The target is the phosphatase tensin-type domain of bovine auxilin, a protein that helps remove clathrin coats from vesicles.

Target sequence: SVTSYTKGDLDFTYVTSRIIVMSFPLDSVDIGFRNQVDDIRSFLDSRHLDHYTVYNLSPKSYRTAKFHSRVSECSWPIRQAPSLHNLFAVCRNMYNWLLQNPKNVCVVHCLDGRAASSILVGAMFIFCNLYSTPGPAVRLLYAKRPGIGLSPSHRRYLGYMCDLLADK

The binder is a nanobody (VHH) with this starting sequence: QVQLVESGGGLVQPGGSLRLSCVASGFSFSDYRVSFMGWFRQAPGKEREGLSRIGLGSSGGTSYSDSVKGRFTISRDNAKNTVYLQMNSLKPEDTAVYYCARLHLLVIDDDDLIYWGQGTQVTVSS

Co-folded model of the target and the binder:
């Protein structure tokens, strides 16, 4: 597997073999960070050509042609948790993508690659019944991305999702 | 607890056929939202090789490795909680221990998140 890169301008981790989390891909014209988007694309194309979809949880956009227009713009507000409805919708989109082909992977990012991405990936673990409670899901996330710093409110949010899936 | 028990292995001549079965207990195919059942094999001194997968969700989609496509067919019977591998046109290169596995949608290559059966020996020899 690919080792994670923990510098704030490039942070790319396989949380599972099919779910990748990264920090925001920089696509700043004529700044020294343009190569980071191109480096990520080159890596994804080398390993997962035609089999990745990027989920942009941030309100910031970039040119999606860099990822062959396979970018889902989720546009979650900064400093707000998404509604449970929106969280389920993104989870269902990811689920459907993964179901289409066993080679398919999901690439998730927000602005810092920490809180919002971790909430989505934790929710995905629960949505897909990899784990039935937040504890094990959070433990896997911390094992793969040390320092994600999920707050008590983030953990409660995952608990709400568990309750909905269990019919209370 | 999840248990997977393979059967149907044995000795067969080249060109012959075998049908492997894998009975699952500890979960129901119809209740498990996003999992696959898969067949793998491991020849002595070789790494474990994935052969075929079948989805347990409503779509039930199948996939096959290039090494067995056209010769092997995966199927399932939800009422019996059983997955099958029909193996035709067997070759000496197919000699291996065959394993049934329950795979999760989010995990394909991470062995500590996959549930494995005990294996059944298939030997193709004249």
């Amino acid at each position: 597997s690919v080792t994670s890169y923990t510098k704030g301008d490039l942070d790319f981790t396989y949380v599972t073999s099919r779910i990748i989390v990264m920090s925001f891909p920089l696509d700043s014209v004529d700044i020294g960070f343009r190569n980071q988007v191109d480096d990520i694309r080159s890596f994804l194309d080398s390993r997962h050509l035609d089999h990745y979809t990027v989920y942009n949880l941030s309100p910031k956009s970039y040119r999606t042609a860099k990822f062959h227009s396979r970018v889902s713009e989720c546009s979650w507000p900064i400093r707000q948790a998404p509604s449970l409805h929106n969280l389920f919708a993104v989870c269902r989109n990811m689920y459907n993508w993964l179901l289409q082909n066993p080679k398919n992977v999901c690439v998730v990012h927000c602005l810092d690659g920490r809180a919002a991405s971790s909430i989505l990936v934790g929710a995905m673990f629960i949505f897909c019944n990899l784990y039935s409670t937040p504890g094990p899901a959070v433990r896997l996330l911390y094992a793969k991305r040390p320092g994600i710093g999920l707050s008590p409110s983030h953990r409660r949010y995952l608990g709400y999702m568990c309750d909905l899936l269990a019919d209370k | 607890q999840v248990q997977l028990v393979e059967s149907g292995g044995g000795l067969v001549q080249p060109g012959g056929s075998l049908r492997l079965s894998c009975v699952a207990s500890g979960f129901s195919f119809s209740d498990y939202r996003v999992s696959f059942m898969g067949w793998f094999r491991q020849a002595p001194g070789k790494e474990r090789e994935g052969l075929s997968r079948i989805g347990l969700g409503s779509s039930g989609g199948t996939s096959y490795s290039d090494s067995v496509k056209g010769r092997f067919t995966i199927s399932r019977d939800n009422a019996k909680n059983t997955v099958y591998l029909q193996m035709n046109s067997l070759k000496p290169e197919d000699t291996a221990v065959y394993y049934c596995a329950r795979l999760h949608l989010l995990v394909i290559d991470d062995d500590d998140l996959i549930y494995w059966g005990q294996g059944t020996q298939v030997t193709v020899s004249s």

The site on the target combines helical residues (Y95, L98, L99, Q100, M124, F125, F127, C128), strand residues (T16, I19) and loop residues (S17, R18, N101, P102, K103, N129, L130, K168). Numbering runs sequentially along each chain and follows no antibody scheme. Every structure here is a model, and every outcome is a computed prediction rather than a measurement.

Trial 1. Binder G61, in CDR2, makes no lasting contact with the target. What happens when G61A adds a methyl group?

Result: The design ranks about the same as the start, and the swap is not kept. Its modeled pose is too uncertain to show what the alanine touches.

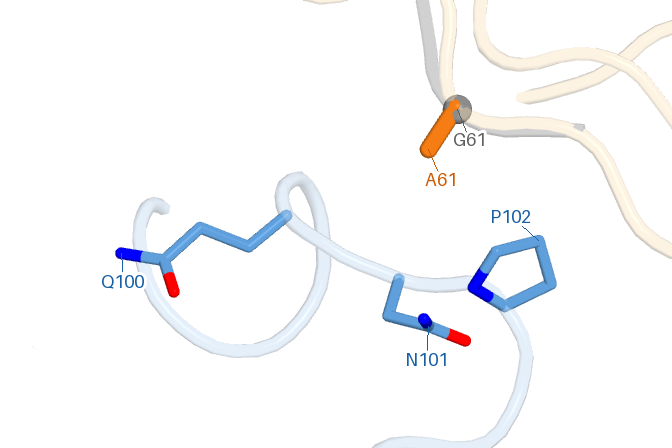
G61A near target Q100, N101 and P102, with the old binder laid onto the new pose, the old side chain gray, the new one orange and the target residues blue. In every panel, a dashed line is a polar contact in that particular model; the description keeps to bonds found in a majority of the models.

Trial 2. In CDR1, binder V34 rests against target Y95 and C128. How does V34T, similar in shape but more polar, compare?

Result: There is no clear predicted change, so valine stays. No reliable pose emerges from which to read the threonine's contacts.

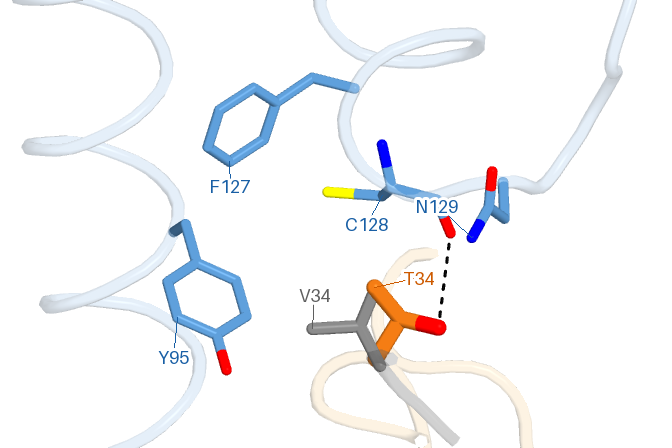
V34T with target Y95, F127, C128 and N129.

Trial 3. Binder D109, in CDR3, only grazes target S17. What follows from D109E, which lengthens the side chain and keeps its charge?

Result: The ranking holds about level, and the swap is dropped. The model cannot place this variant with confidence.

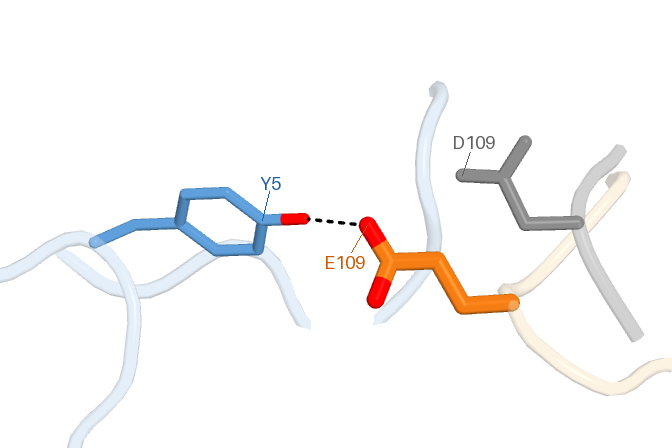
D109E near target Y5, with the old binder laid onto the new pose.

Trial 4. Binder L105, in CDR3, lies against target Y95, L98 and L99, while its backbone hydrogen-bonds to target R18. How does L105E fare?

Result: It ranks worse, and the start remains the best design so far. The pose is uncertain, but a charged carboxylate is probably a poor match for the largely nonpolar patch that leucine covers.

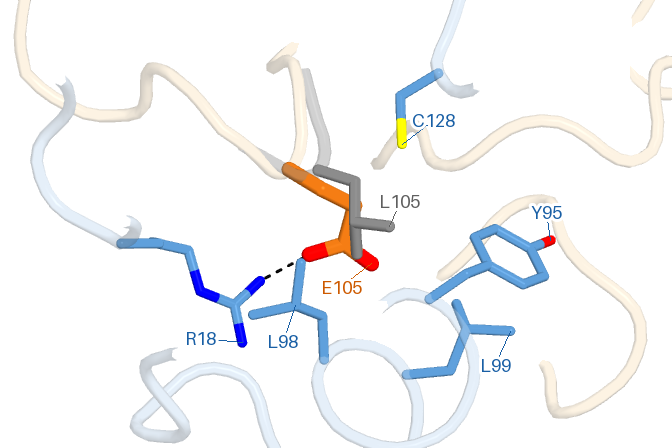
L105E with target R18, Y95, L98, L99 and C128.

Trial 5. Binder G55, in CDR2, has no consistent partner on the target. What does G55I do?

Result: This is a predicted gain, and the G55I variant becomes the best design so far. The isoleucine meets target L99, N101 and P102, where a helix gives way to a loop. Binder S59 gains a hydrogen bond to the target's L99 backbone and binder S63 reaches target K103, though binder H104 loses its bond to the target's L130 backbone. The likely benefit is nonpolar contact over a surface that glycine cannot reach.

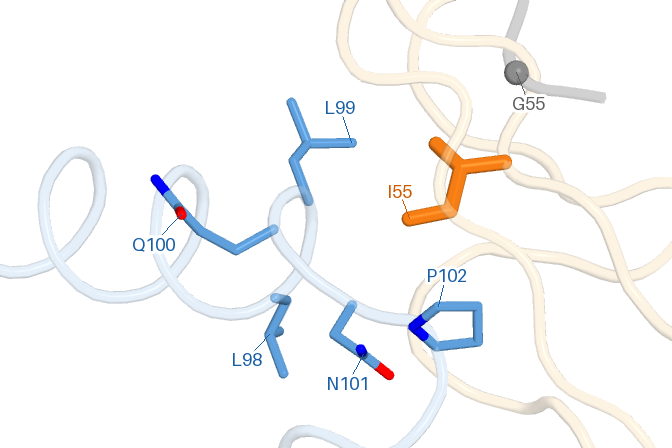
G55I with target L98 through P102.

Trial 6. Binder T62, also in CDR2, brushes target P102. Does the more hydrophobic side chain of T62I change the ranking?

Result: Hardly at all, so threonine stays. The isoleucine only skims target N101 and P102, and contacts elsewhere are both gained and lost. This position may be too peripheral to bury much surface.

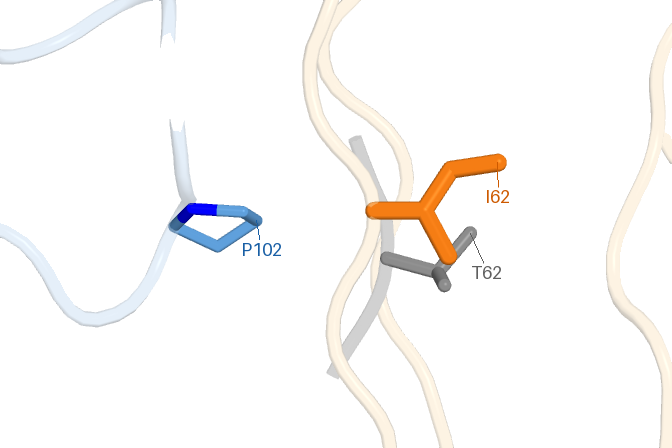
T62I beside target P102.

Trial 7. In CDR3, binder L113 leans on target L130. What comes of placing an aromatic ring there with L113F?

Result: The design ranks about level with the best so far and is set aside. Phenylalanine keeps target L130 and adds Y131, and CDR1 picks up contacts too, so added contact need not bring a predicted gain.

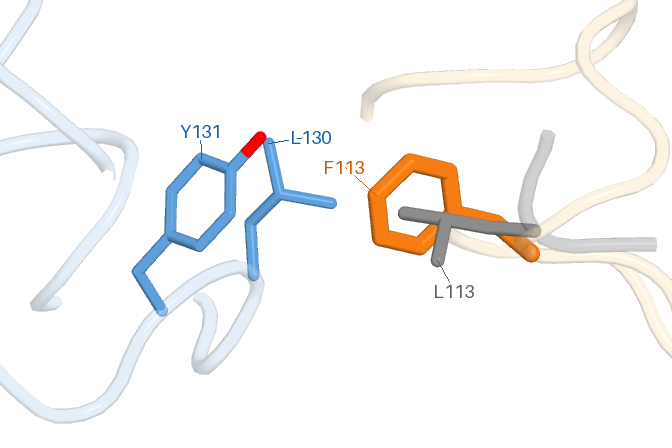
L113F with target L130 and Y131.

Trial 8. Binder F36, in CDR1, makes only glancing contact with target R18. How does the smaller, branched side chain of F36I fare?

Result: It ranks better, making F36I/G55I the best design so far. The isoleucine also just grazes target R18, and binder L113 loses contact with target L130. These contacts do not explain the gain.

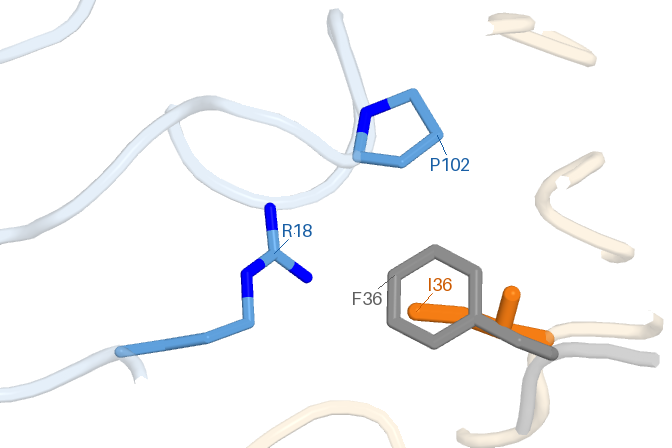
F36I with target R18 and P102.

Trial 9. In the F36I/G55I design, binder L105 covers target Y95 and L99 and keeps its backbone bond to target R18. What does L105E do in this setting?

Result: The predicted loss is large, and leucine stays. Glutamate retains the backbone bond and touches target Y95 and C128, but no longer L99. Its binder neighbor L106 also loses target M124. The cost probably comes from partly burying a charge among nonpolar side chains, which would fit trial 4 as well.

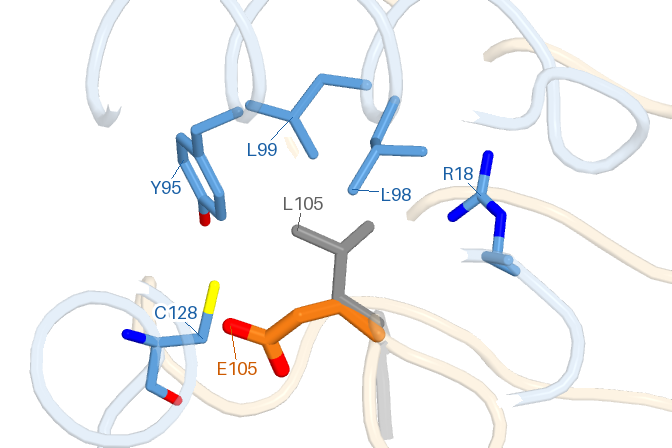
L105E among target R18, Y95, L98, L99 and C128.

Trial 10. Binder V34 now sits against target C128. What happens when V34G removes its side chain?

Result: The design ranks worse and is not kept. Glycine scarcely reaches target Y95 and C128, and binder L105 loses target L99, although binder R33 and H104 gain contacts. Since threonine is about neutral in the starting design, this position may need some bulk more than a strictly nonpolar group. Glycine may also loosen the loop.

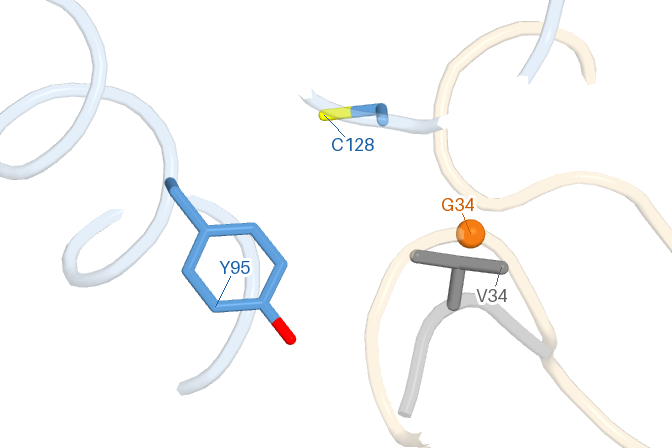
V34G with target Y95 and C128.

Trial 11. Binder V107, in CDR3, touches target T16 and L130. How does the much larger side chain of V107Y compare?

Result: The ranking is essentially unchanged, and valine stays. Tyrosine lies against target S17 and R18 instead, and its backbone hydrogen-bonds to S17. Meanwhile binder I108 loses its own bond to S17, and binder L106 loses target M124. The gains and losses may simply cancel.

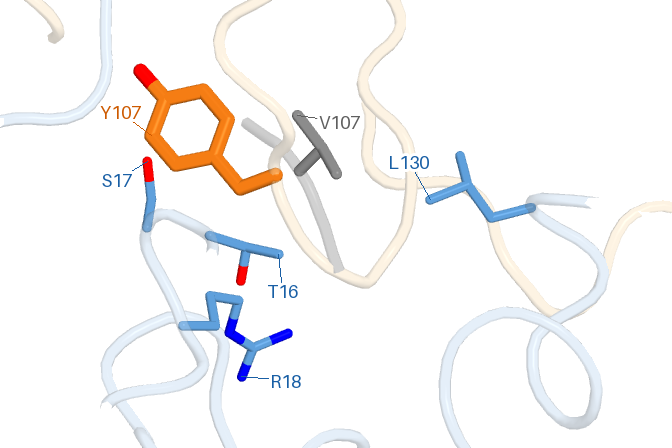
V107Y with target T16, S17, R18 and L130.

Trial 12. Binder L106, in CDR3, nestles among target I19, M124, F125 and C128, with a backbone hydrogen bond to target T16. What is the effect of L106T?

Result: A predicted loss follows, so leucine is retained. Threonine keeps the backbone bond and touches target I19 and C128, but not M124 or F125. It seems too short and polar to fill this hydrophobic pocket between strand and helix.

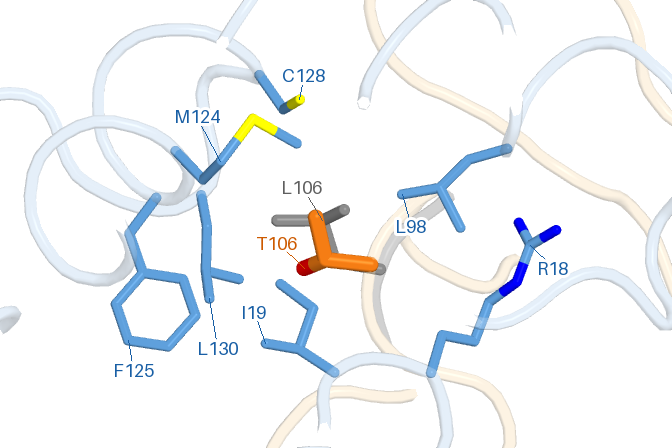
L106T with target residues including I19, M124, F125 and C128.

Trial 13. Binder I55 covers target L99, N101 and P102. What changes with I55M, which brings a more flexible, unbranched side chain?

Result: The two designs rank about equally, and isoleucine stays. Methionine touches the same target residues, suggesting that this surface accepts nonpolar bulk of more than one shape.

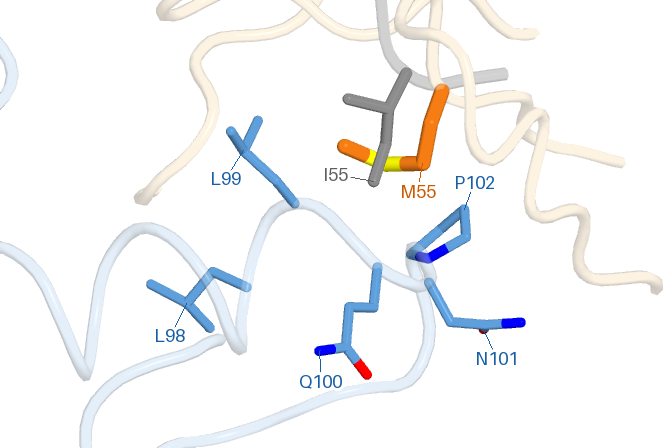
I55M with target L98 through P102.

Trial 14. Binder G61 now lightly touches target L99, Q100 and P102. How does G61V fare?

Result: It ranks far worse and is discarded. Valine presses against target Q100 and N101, and some contacts appear elsewhere, but binder S63 loses target K103 and binder L105 loses target L99. A branched side chain may crowd this spot or strain the loop. Alanine's neutral outcome could reflect its smaller size or the earlier design in which it is tried.

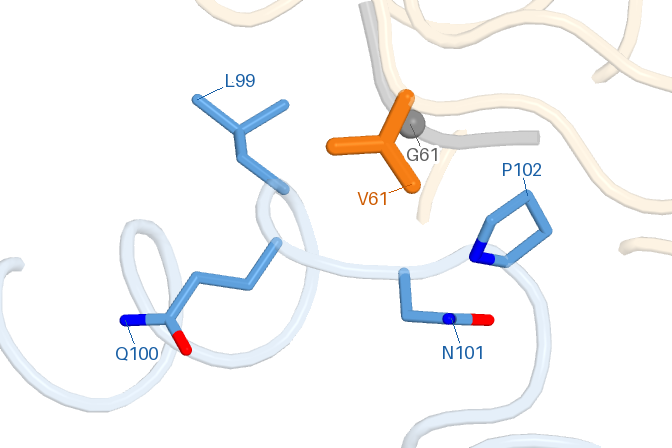
G61V with target L99, Q100, N101 and P102.

Trial 15. Binder R33, in CDR1, hydrogen-bonds to the target's F127 backbone in the starting design, but in the best design so far it only grazes target Y95. What does R33P do?

Result: The predicted gain is large, and R33P joins F36I/G55I. Proline settles against target C128 and N129. Next door, binder Y32 now lies against target Y95 and F127 and hydrogen-bonds to the F127 backbone. Proline restricts backbone motion, so it may hold CDR1 in a shape that presents Y32 to the target.

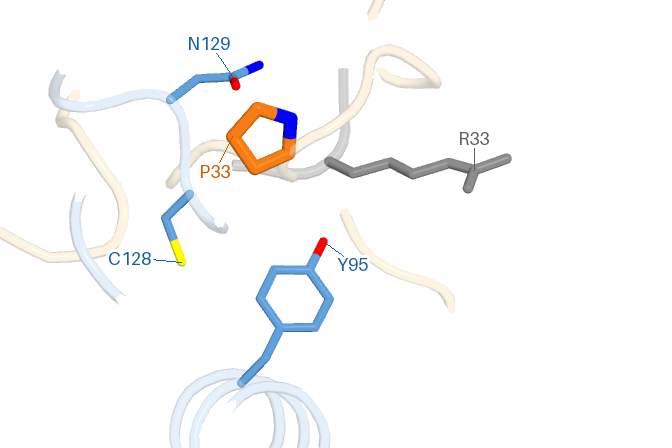
R33P with target Y95, C128 and N129.

Trial 16. Binder G61 still just brushes target L99, Q100 and P102. What happens when G61W supplies a broad aromatic ring?

Result: This design ranks far worse, so glycine stays. Tryptophan contacts target Q100 and N101 and hydrogen-bonds to the Q100 backbone, while binder S63 loses target P102. As with valine, the bulk probably disturbs the fit of CDR2 by more than the new contacts repay.

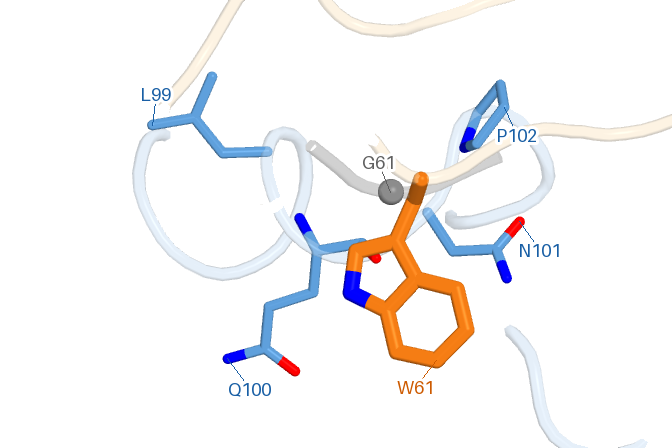
G61W with target L99, Q100, N101 and P102.

The best design overall is R33P/F36I/G55I. It ranks far better than the start, and its interface is modeled with confidence.

Final sequence: QVQLVESGGGLVQPGGSLRLSCVASGFSFSDYPVSIMGWFRQAPGKEREGLSRIILGSSGGTSYSDSVKGRFTISRDNAKNTVYLQMNSLKPEDTAVYYCARLHLLVIDDDDLIYWGQGTQVTVSS

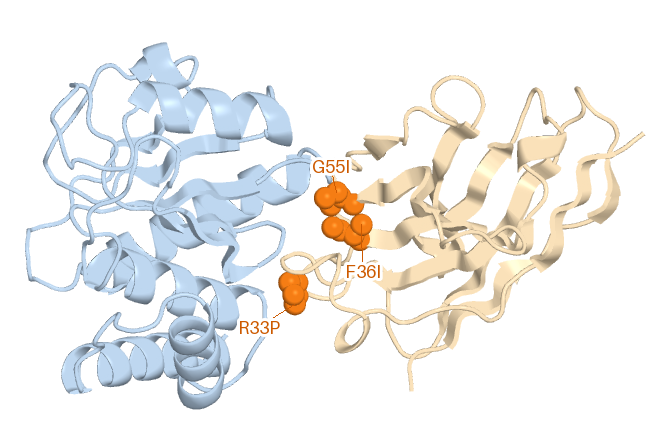
The whole final complex, with the target pale blue, the binder pale orange and the side chains changed by R33P/F36I/G55I shown as orange spheres.

The predictions favor a binder that covers this target's nonpolar patches while making backbone hydrogen bonds to target T16, S17 and R18. In CDR3, that means leucine-like side chains at binder 105, against target Y95 and L99, and at binder 106, in the pocket of target I19, M124, F125 and C128. Binder H104, V107 and I108 add contacts on either side.

In CDR1, the models favor proline at 33, with binder Y32 lying on target Y95 and F127, and a valine-sized side chain at 34. They also prefer isoleucine to phenylalanine at 36, for unclear reasons. In CDR2, they favor isoleucine or methionine at 55, over target L99, N101 and P102, and a very small residue at 61.

The swaps to avoid, by these predictions, are a negative charge at binder 105, a short polar residue at 106, glycine at 34 and bulk at 61. The larger side chains tried at binder 62, 107, 109 and 113 bring no clear predicted gain.